# Side-chain edits in a nanobody against ribonuclease VapC

The target is ribonuclease VapC, the toxin component of a prokaryotic toxin-antitoxin system. The site is mostly helical, with a small hydrophobic patch bordered by acidic and basic side chains.

Target sequence: MTYVLDTNVVSALRVPSRNPAVAAWADSVEPSEQFISAITLAEIERGVIAKERTDPTQGEHLRRWFDTKVLPVFARRTLPFDLPAARILASYRVPEHSPYDDALTAAVAQAADKTVVTRNTRHFEPLGVRCLDPWSHH

Starting nanobody (VHH): QLQLVESGGGLVQAGGSMRLSCAASRNLEGYDLGWHRQAPGKQRELVAKITYDGTDYADSVKGRFTISRDNTKNTVYLQMNSLKVEDTAVYYCAARNRLISHRYWGQGTQVTVSS

Backbone model:
């Protein structure tokens, strides 16, 4: 009963009041059971860096959020893209059946025997990884 | 849901010591932890907190109070030394989920410091 949070979930949790179902789901699970892939972490920080270039005021807010919430929360729960994940990724039929970026997340989660938490379960279901949609949490 | 239950309050003479405990229903990893207090007719105020980058104390209690935790027991403590009548309040344990910023409160425990 451990989870890998996709980019859209972590991003939604930046403003929990605007995403009450996702916040309720995250609150229902011990923080120690919530993981992120190193690839997703990089994707988030790349978005922060891009915003810092184009809108420095908003970029500063995102940087503070990333540095003081995302990094500390997942410091000990960031999963690598390693050899087991790479072998799993190789077995997926992508991009034909799912976006390649989602397949990277799926491979990391499957290698670690964890459930993917995502808004886009239809991108993960064809890959055979366990997934759930926290926007449907009640 | 995270549940918090305080214990250890009661009556103590000025200059004395008291230790409050707060039992949590979950592992405390991923939470910012704290103690707050509310004296009669006053607003609740922060007394002490533990965050990812350390501990912090209200000026009125520095050097006298110590917050700590025992993760193996899912418990937060407040050691209160050199107690003053001004420390009389209901003391509340608090936890804040670091990622979603949701706060949880205990029911409170009364601390009464008599002169």
């Amino acid at each position: 009963m451990t989870y890998v949070l996709d980019t859209n979930v972590v991003s939604a949790l930046r403003v929990p009041s605007r995403n009450p179902a996702v916040a309720a789901w995250a609150d229902s699970v011990e923080p120690s059971e919530q993981f992120i892939s190193a690839i997703t972490l990089a994707e988030i920080e790349r978005g922060v860096i891009a915003k810092e270039r184009t809108d420095p005021t908003q970029g500063e807010h995102l940087r503070r959020w990333f540095d003081t919430k995302v990094l500390p929360v997942f410091a000990r729960r960031t999963l690598p893209f390693d050899l087991p994940a790479a072998r799993i990724l190789a077995s997926y039929r992508v991009p034909e059946h799912s976006p390649y970026d989602d397949a990277l997340t799926a491979a990391v989660a499957q290698a670690a025997d964890k459930t993917v938490v995502t808004r886009n379960t239809r991108h993960f279901e064809p890959l055979g990884v366990r997934c759930l949609d926290p926007w449907s949490h009640h | 849901q995270l549940q918090l239950v305080e214990s250890g309050g009661g009556l103590v003479q000025a200059g004395g010591s008291m230790r409050l405990s707060c039992a949590a229903s979950r592992n405390l990893e991923g939470y910012d932890l704290g103690w707050h207090r509310q004296a009669p007719g006053k607003q609740r105020e922060l007394v002490a907190k533990i965050t990812y980058d350390g501990t912090d104390y209200a000026d009125s209690v520095k050097g006298r109070f110590t917050i700590s935790r025992d993760n193996t027991k899912n418990t937060v403590y407040l050691q209160m030394n050199s107690l003053k009548v001004e420390d009389t309040a209901v003391y509340y344990c608090a936890a804040r989920n670091r990622l979603i910023s949701h706060r949880y409160w205990g029911q409170g425990t009364q601390v009464t410091v008599s002169s």

Numbering is sequential along each chain, not by an antibody scheme. On the target, the patch includes Leu13, Pro31, Pro72, Val73 and Phe74, while Asp27, Glu30, Lys69, Arg76 and Arg77 supply the charges. All structures here are computer models, and all binding outcomes are predicted from them, not measured. Each design is compared with its parent, the best design up to that point.

## 1. Y52H

Binder Tyr52, in CDR2, rests against target Thr68 and Pro72. With histidine there, the design is predicted to match the parent, which stays in place.

His52 keeps only the Pro72 contact. Elsewhere, binder Glu29 picks up target Ser32, and binder Arg98 leaves target Val73. A smaller ring seems adequate but offers no advantage.

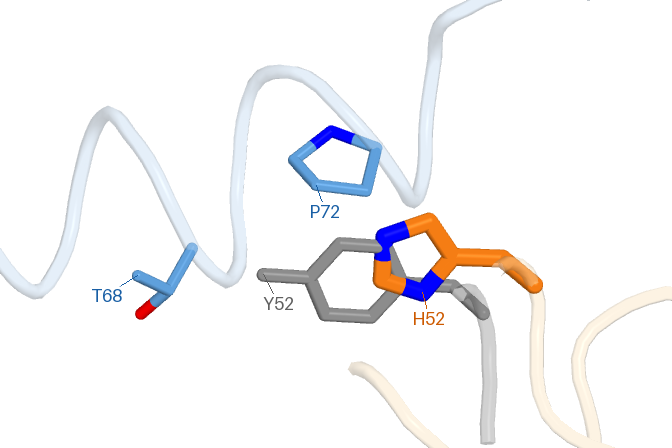
Y52H beside target Thr68 and Pro72, with the old side chain in gray, the new one in orange and target residues in blue. Throughout, dashed lines are the polar contacts of just the one model drawn; the text counts only contacts that most of the models share.

## 2. Y31H/Y104T

Binder Tyr31 in CDR1 lies against target Pro31, and binder Tyr104 in CDR3 hydrogen-bonds to target Asp27. With both edits included, the binder is expected to fall far behind the parent.

The model gives no reliable placement for this design. Losing a broad ring against proline and a hydrogen bond together could explain the drop, but the pair cannot show which matters more.

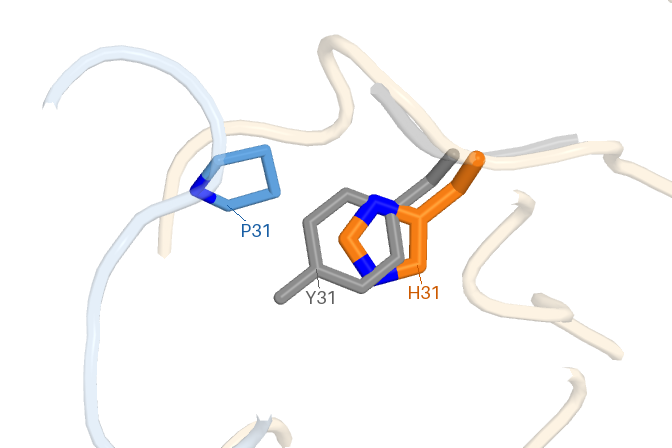
The Y31H edit next to target Pro31.

## 3. S101W

Binder Ser101, in CDR3, hydrogen-bonds to target Lys69. If it becomes tryptophan, binding is predicted to suffer.

Trp101 leans on the lysine without that bond. Contact with a bulky ring is probably a poor substitute for a small polar partner here.

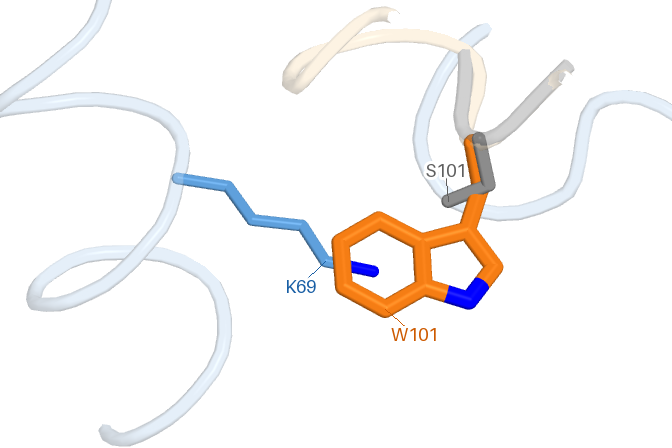
S101W alongside target Lys69.

## 4. N97W

Binder Asn97, in CDR3, only grazes target Asp27 and Pro31. The N97W variant is predicted to leave the nanobody much less able to bind.

No dependable binding geometry emerges. Tryptophan may simply not fit, since a lightly contacting residue does not necessarily have free space around it.

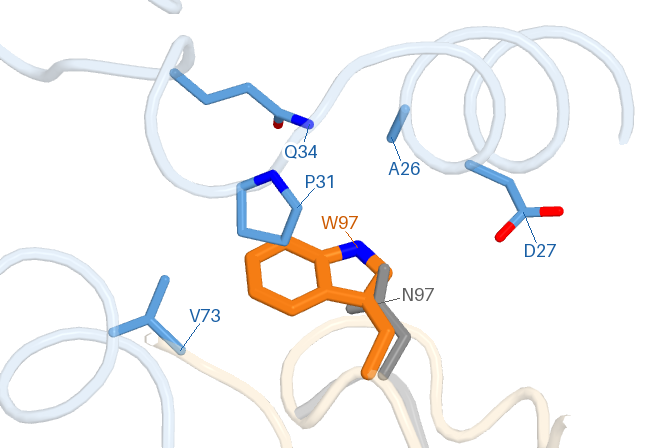
N97W among target Ala26, Asp27, Pro31, Gln34 and Val73.

## 5. G30S

Binder Gly30, in CDR1, makes marginal contact with target Pro31. In the predictions, G30S underperforms the parent by a wide margin.

The complex is too uncertain to read contacts from. Glycine allows backbone angles that other residues disfavor, so the loop may depend on it for its shape.

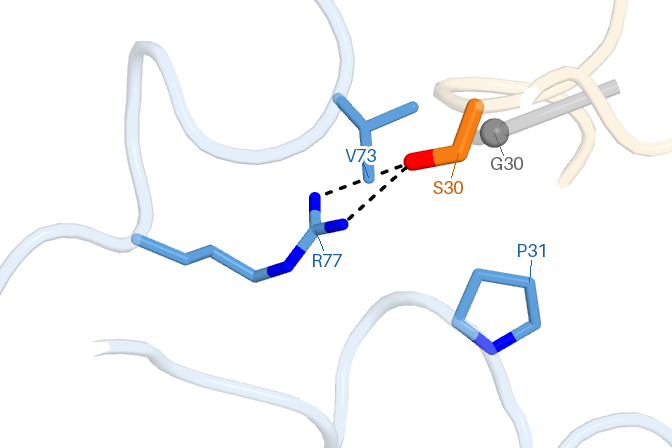
G30S with target Pro31, Val73 and Arg77.

## 6. E29M/Y104R

Binder Glu29 in CDR1 forms a salt bridge with target Arg77, while binder Tyr104 hydrogen-bonds to target Asp27. With these edits, the design is expected to track the parent closely, and neither is carried forward.

Met29 only brushes target Pro31, Ser32 and Arg76, while Arg104 makes a salt bridge to target Asp27. Binder Tyr52 and Arg98 lose their contacts with target Thr68 and Val73, respectively. One salt bridge may be compensating for the other, or both edits may matter little.

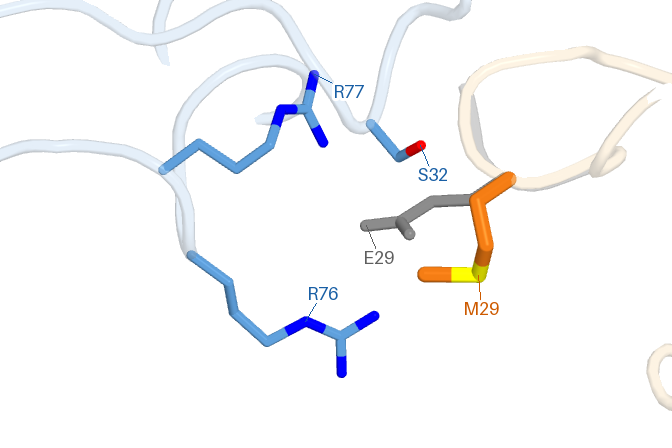
The E29M edit near target Ser32, Arg76 and Arg77.

## 7. G30D

This edit returns to binder Gly30, at the edge of target Pro31. If aspartate goes in, predicted binding is compromised.

Again the model cannot settle on a placement. Aspartate is larger than serine yet costs less, so bulk alone is an unlikely explanation. A backbone preference for glycine would fit both results.

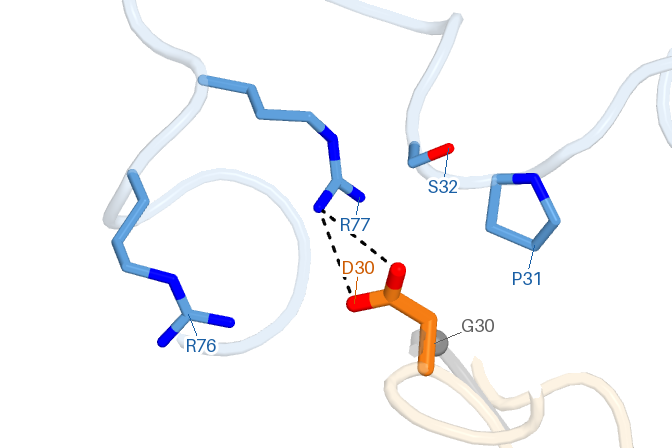
G30D with target Pro31, Ser32, Arg76 and Arg77.

## 8. Y52W/D53T

In the binder's CDR2, Tyr52 contacts target Thr68 and Pro72, while its neighbor Asp53 has no consistent partner on the target. This variant is predicted to bind better, and it becomes the parent.

Trp52 touches the same two residues, and Thr53 still has no stable contact. The larger ring may cover the proline more fully, or removing the charge may help the loop. The edits come together, so neither can take the credit.

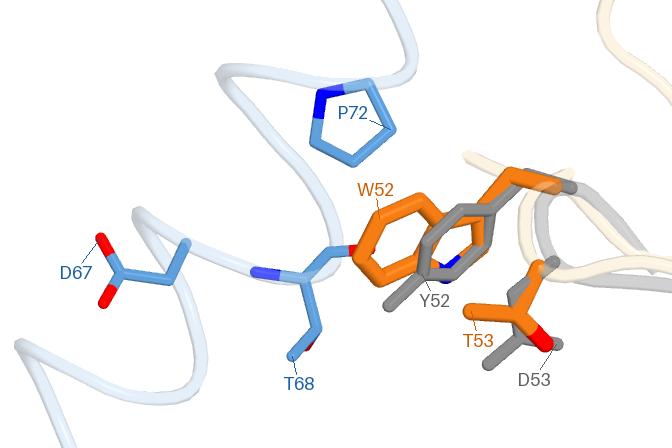
Y52W/D53T near target Asp67, Thr68 and Pro72.

## 9. R98V

Binder Arg98, in CDR3, sits against target Val73. R98V outperforms the parent in the predictions and is kept.

Val98 contacts both Val73 and Lys69 of the target. A compact hydrophobic group probably suits this spot better than a long cation near a lysine. The gain comes even though binder Trp52 loses target Thr68 and binder Arg96 now lies close to the like-charged Lys69.

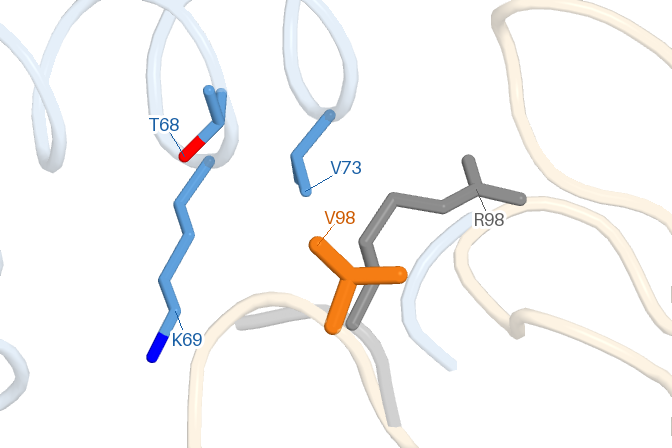
R98V beside target Thr68, Lys69 and Val73.

## 10. L33F

Binder Leu33, in CDR1, makes no lasting contact with the target. With L33F included, the design is expected to outbind the parent, so the edit carries forward.

Phe33 makes no lasting contact either, and the contacts do not explain the gain. Better support of the loops from within the nanobody is one possibility.

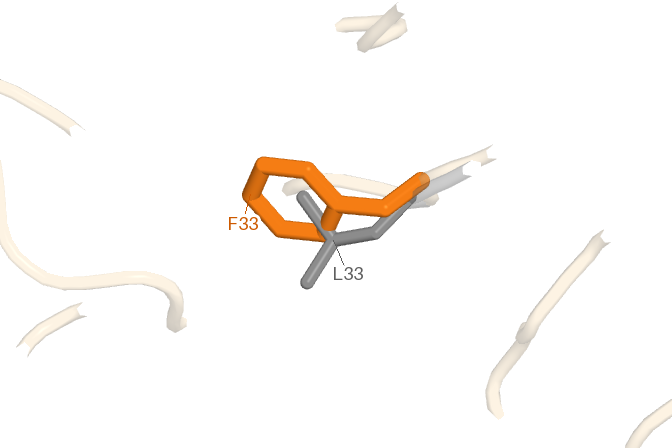
L33F, with no target residue near enough to be drawn.

## 11. E29W/H102K

In the current parent, binder Glu29 forms salt bridges with target Arg76 and Arg77 and rests against the latter. Binder His102, in CDR3, skims target Ala23 and Asp27. If both are replaced, predicted binding improves, making this the new parent.

Trp29 spreads across target Ser32, Val73, Arg76 and Arg77 and hydrogen-bonds to the Val73 backbone. Lys102 lies against target Asp27 and forms a salt bridge with it, while binder Leu99 loses target Val73. An indole can stack on arginines and donate a hydrogen bond, and lysine complements an acid, so either edit or both could be responsible.

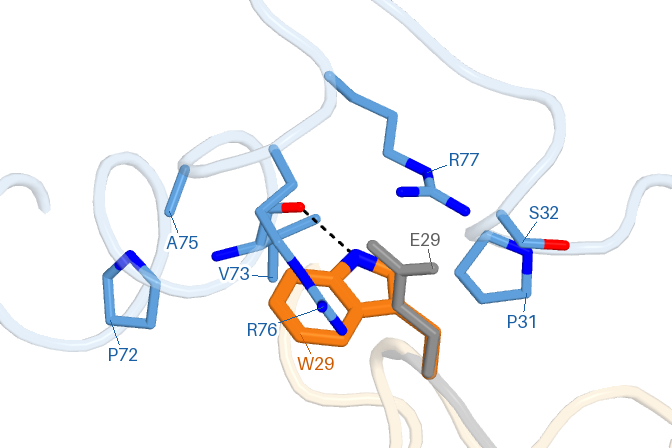
The E29W edit amid target residues including Ser32, Val73, Arg76 and Arg77.

## 12. N27T

Binder Asn27, in CDR1, has a backbone hydrogen bond with target Glu30 and touches target Ser32. The N27T variant is predicted to bind less well and is dropped.

Thr27 hydrogen-bonds to both residues, but target Val73 loses its packing with binder Trp29 and regains binder Leu99. The branched side chain may shift CDR1 enough to unsettle the tryptophan, outweighing the extra hydrogen bond.

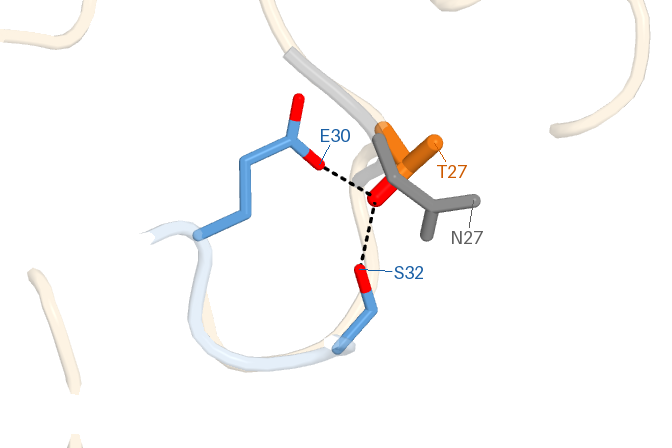
N27T next to target Glu30 and Ser32.

## 13. R96Y

Binder Arg96, in CDR3, holds its positive charge close to target Lys69. In computed binding, R96Y stands far below the parent.

Tyr96 hardly reaches the lysine, and binder Trp29 loses both its packing and its hydrogen bond with target Val73. New packing of binder Leu99 on target Val73 and binder Tyr104 on target Asp27 does not make up the difference. Despite the apparent repulsion, the arginine may help organize the binding loops.

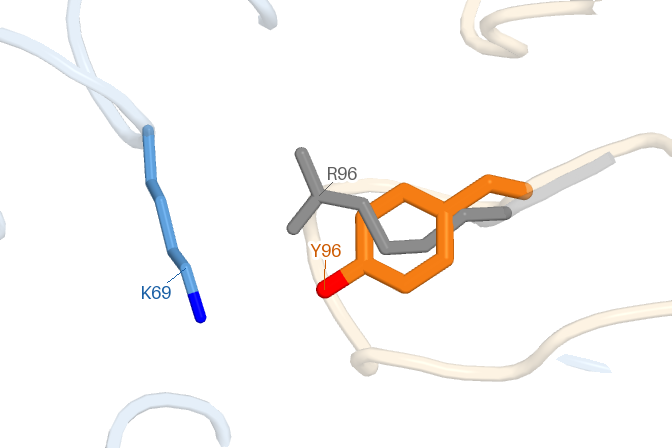
R96Y near target Lys69.

## 14. Y31L

Binder Tyr31 still lies against target Pro31. With leucine in its place, the design is expected to underperform the parent badly.

There is no trustworthy complex to inspect. Aromatic faces pair well with proline rings, and hydrophobicity alone appears insufficient here. That also fits design 2, although histidine is not tested alone there.

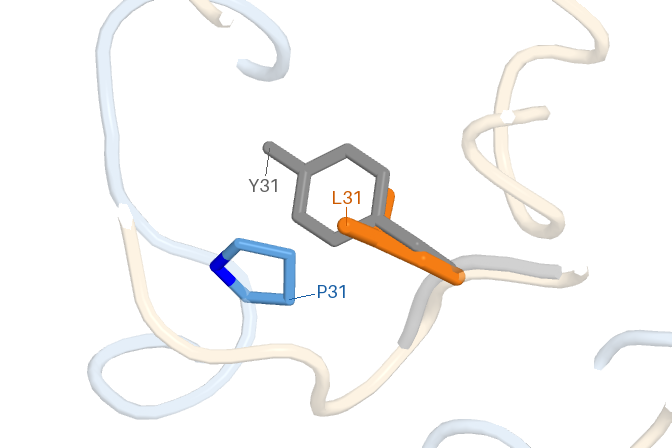
Y31L beside target Pro31.

## 15. L99R

Binder Leu99, in CDR3, nestles against target Leu13 and Phe74. If it becomes arginine, predicted binding is severely weakened.

The model finds no convincing arrangement. The likely cause is the cost of burying a charge among nonpolar side chains.

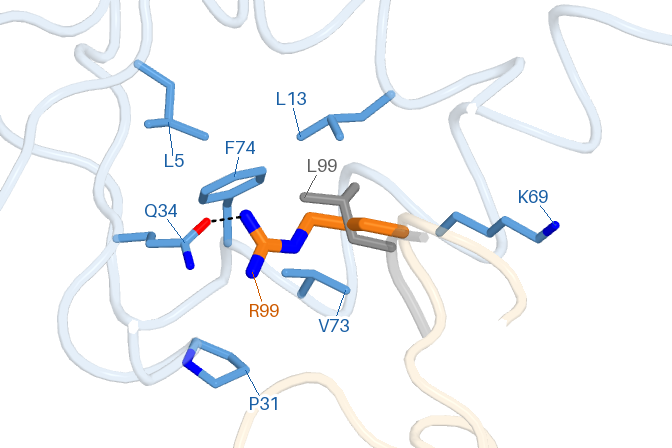
L99R surrounded by target residues including Leu13, Val73 and Phe74.

## The best design

Design 11 ranks highest. It carries E29W/L33F/Y52W/D53T/R98V/H102K and is predicted to bind far better than the start, with a confidently modeled interface.

Final sequence: QLQLVESGGGLVQAGGSMRLSCAASRNLWGYDFGWHRQAPGKQRELVAKITWTGTDYADSVKGRFTISRDNTKNTVYLQMNSLKVEDTAVYYCAARNVLISKRYWGQGTQVTVSS

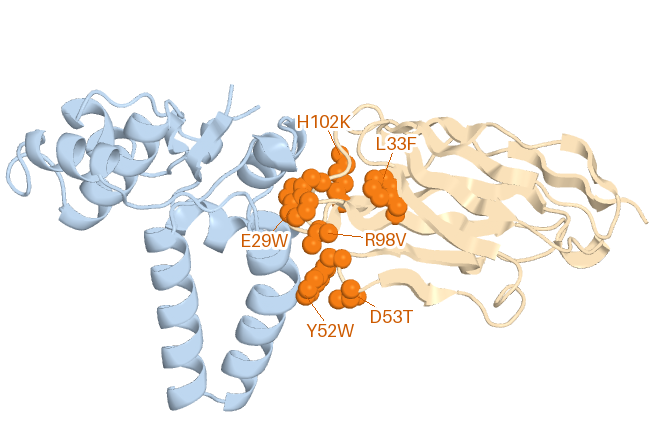
The whole final complex, with the target in pale blue, the binder in pale orange and side chains that differ from the start as orange spheres.

## What this target wants from a binder

The predictions favor nonpolar side chains fitted to the central patch: binder Leu99 against target Leu13 and Phe74, a compact Val98 against target Lys69 and Val73, and aromatic rings at binder positions 31 and 52 over target Pro31 and Pro72. They also favor binder Phe33, which has no stable target contact.

Around the patch, the preferred design uses mostly polar partners. Binder Ser101 bonds to target Lys69, binder Arg26, Ile100, Lys102 and Tyr104 surround target Asp27, and binder Asn27 meets target Glu30. Binder Trp29 covers target Arg76 and Arg77. The evidence for E29W/H102K and Y52W/D53T applies to each pair as a whole.

The predictions disfavor arginine at binder position 99, tryptophan at 97 or 101, leucine at 31 and threonine at 27. They also favor leaving binder Gly30 and Arg96 alone, even though their direct contacts make them look dispensable.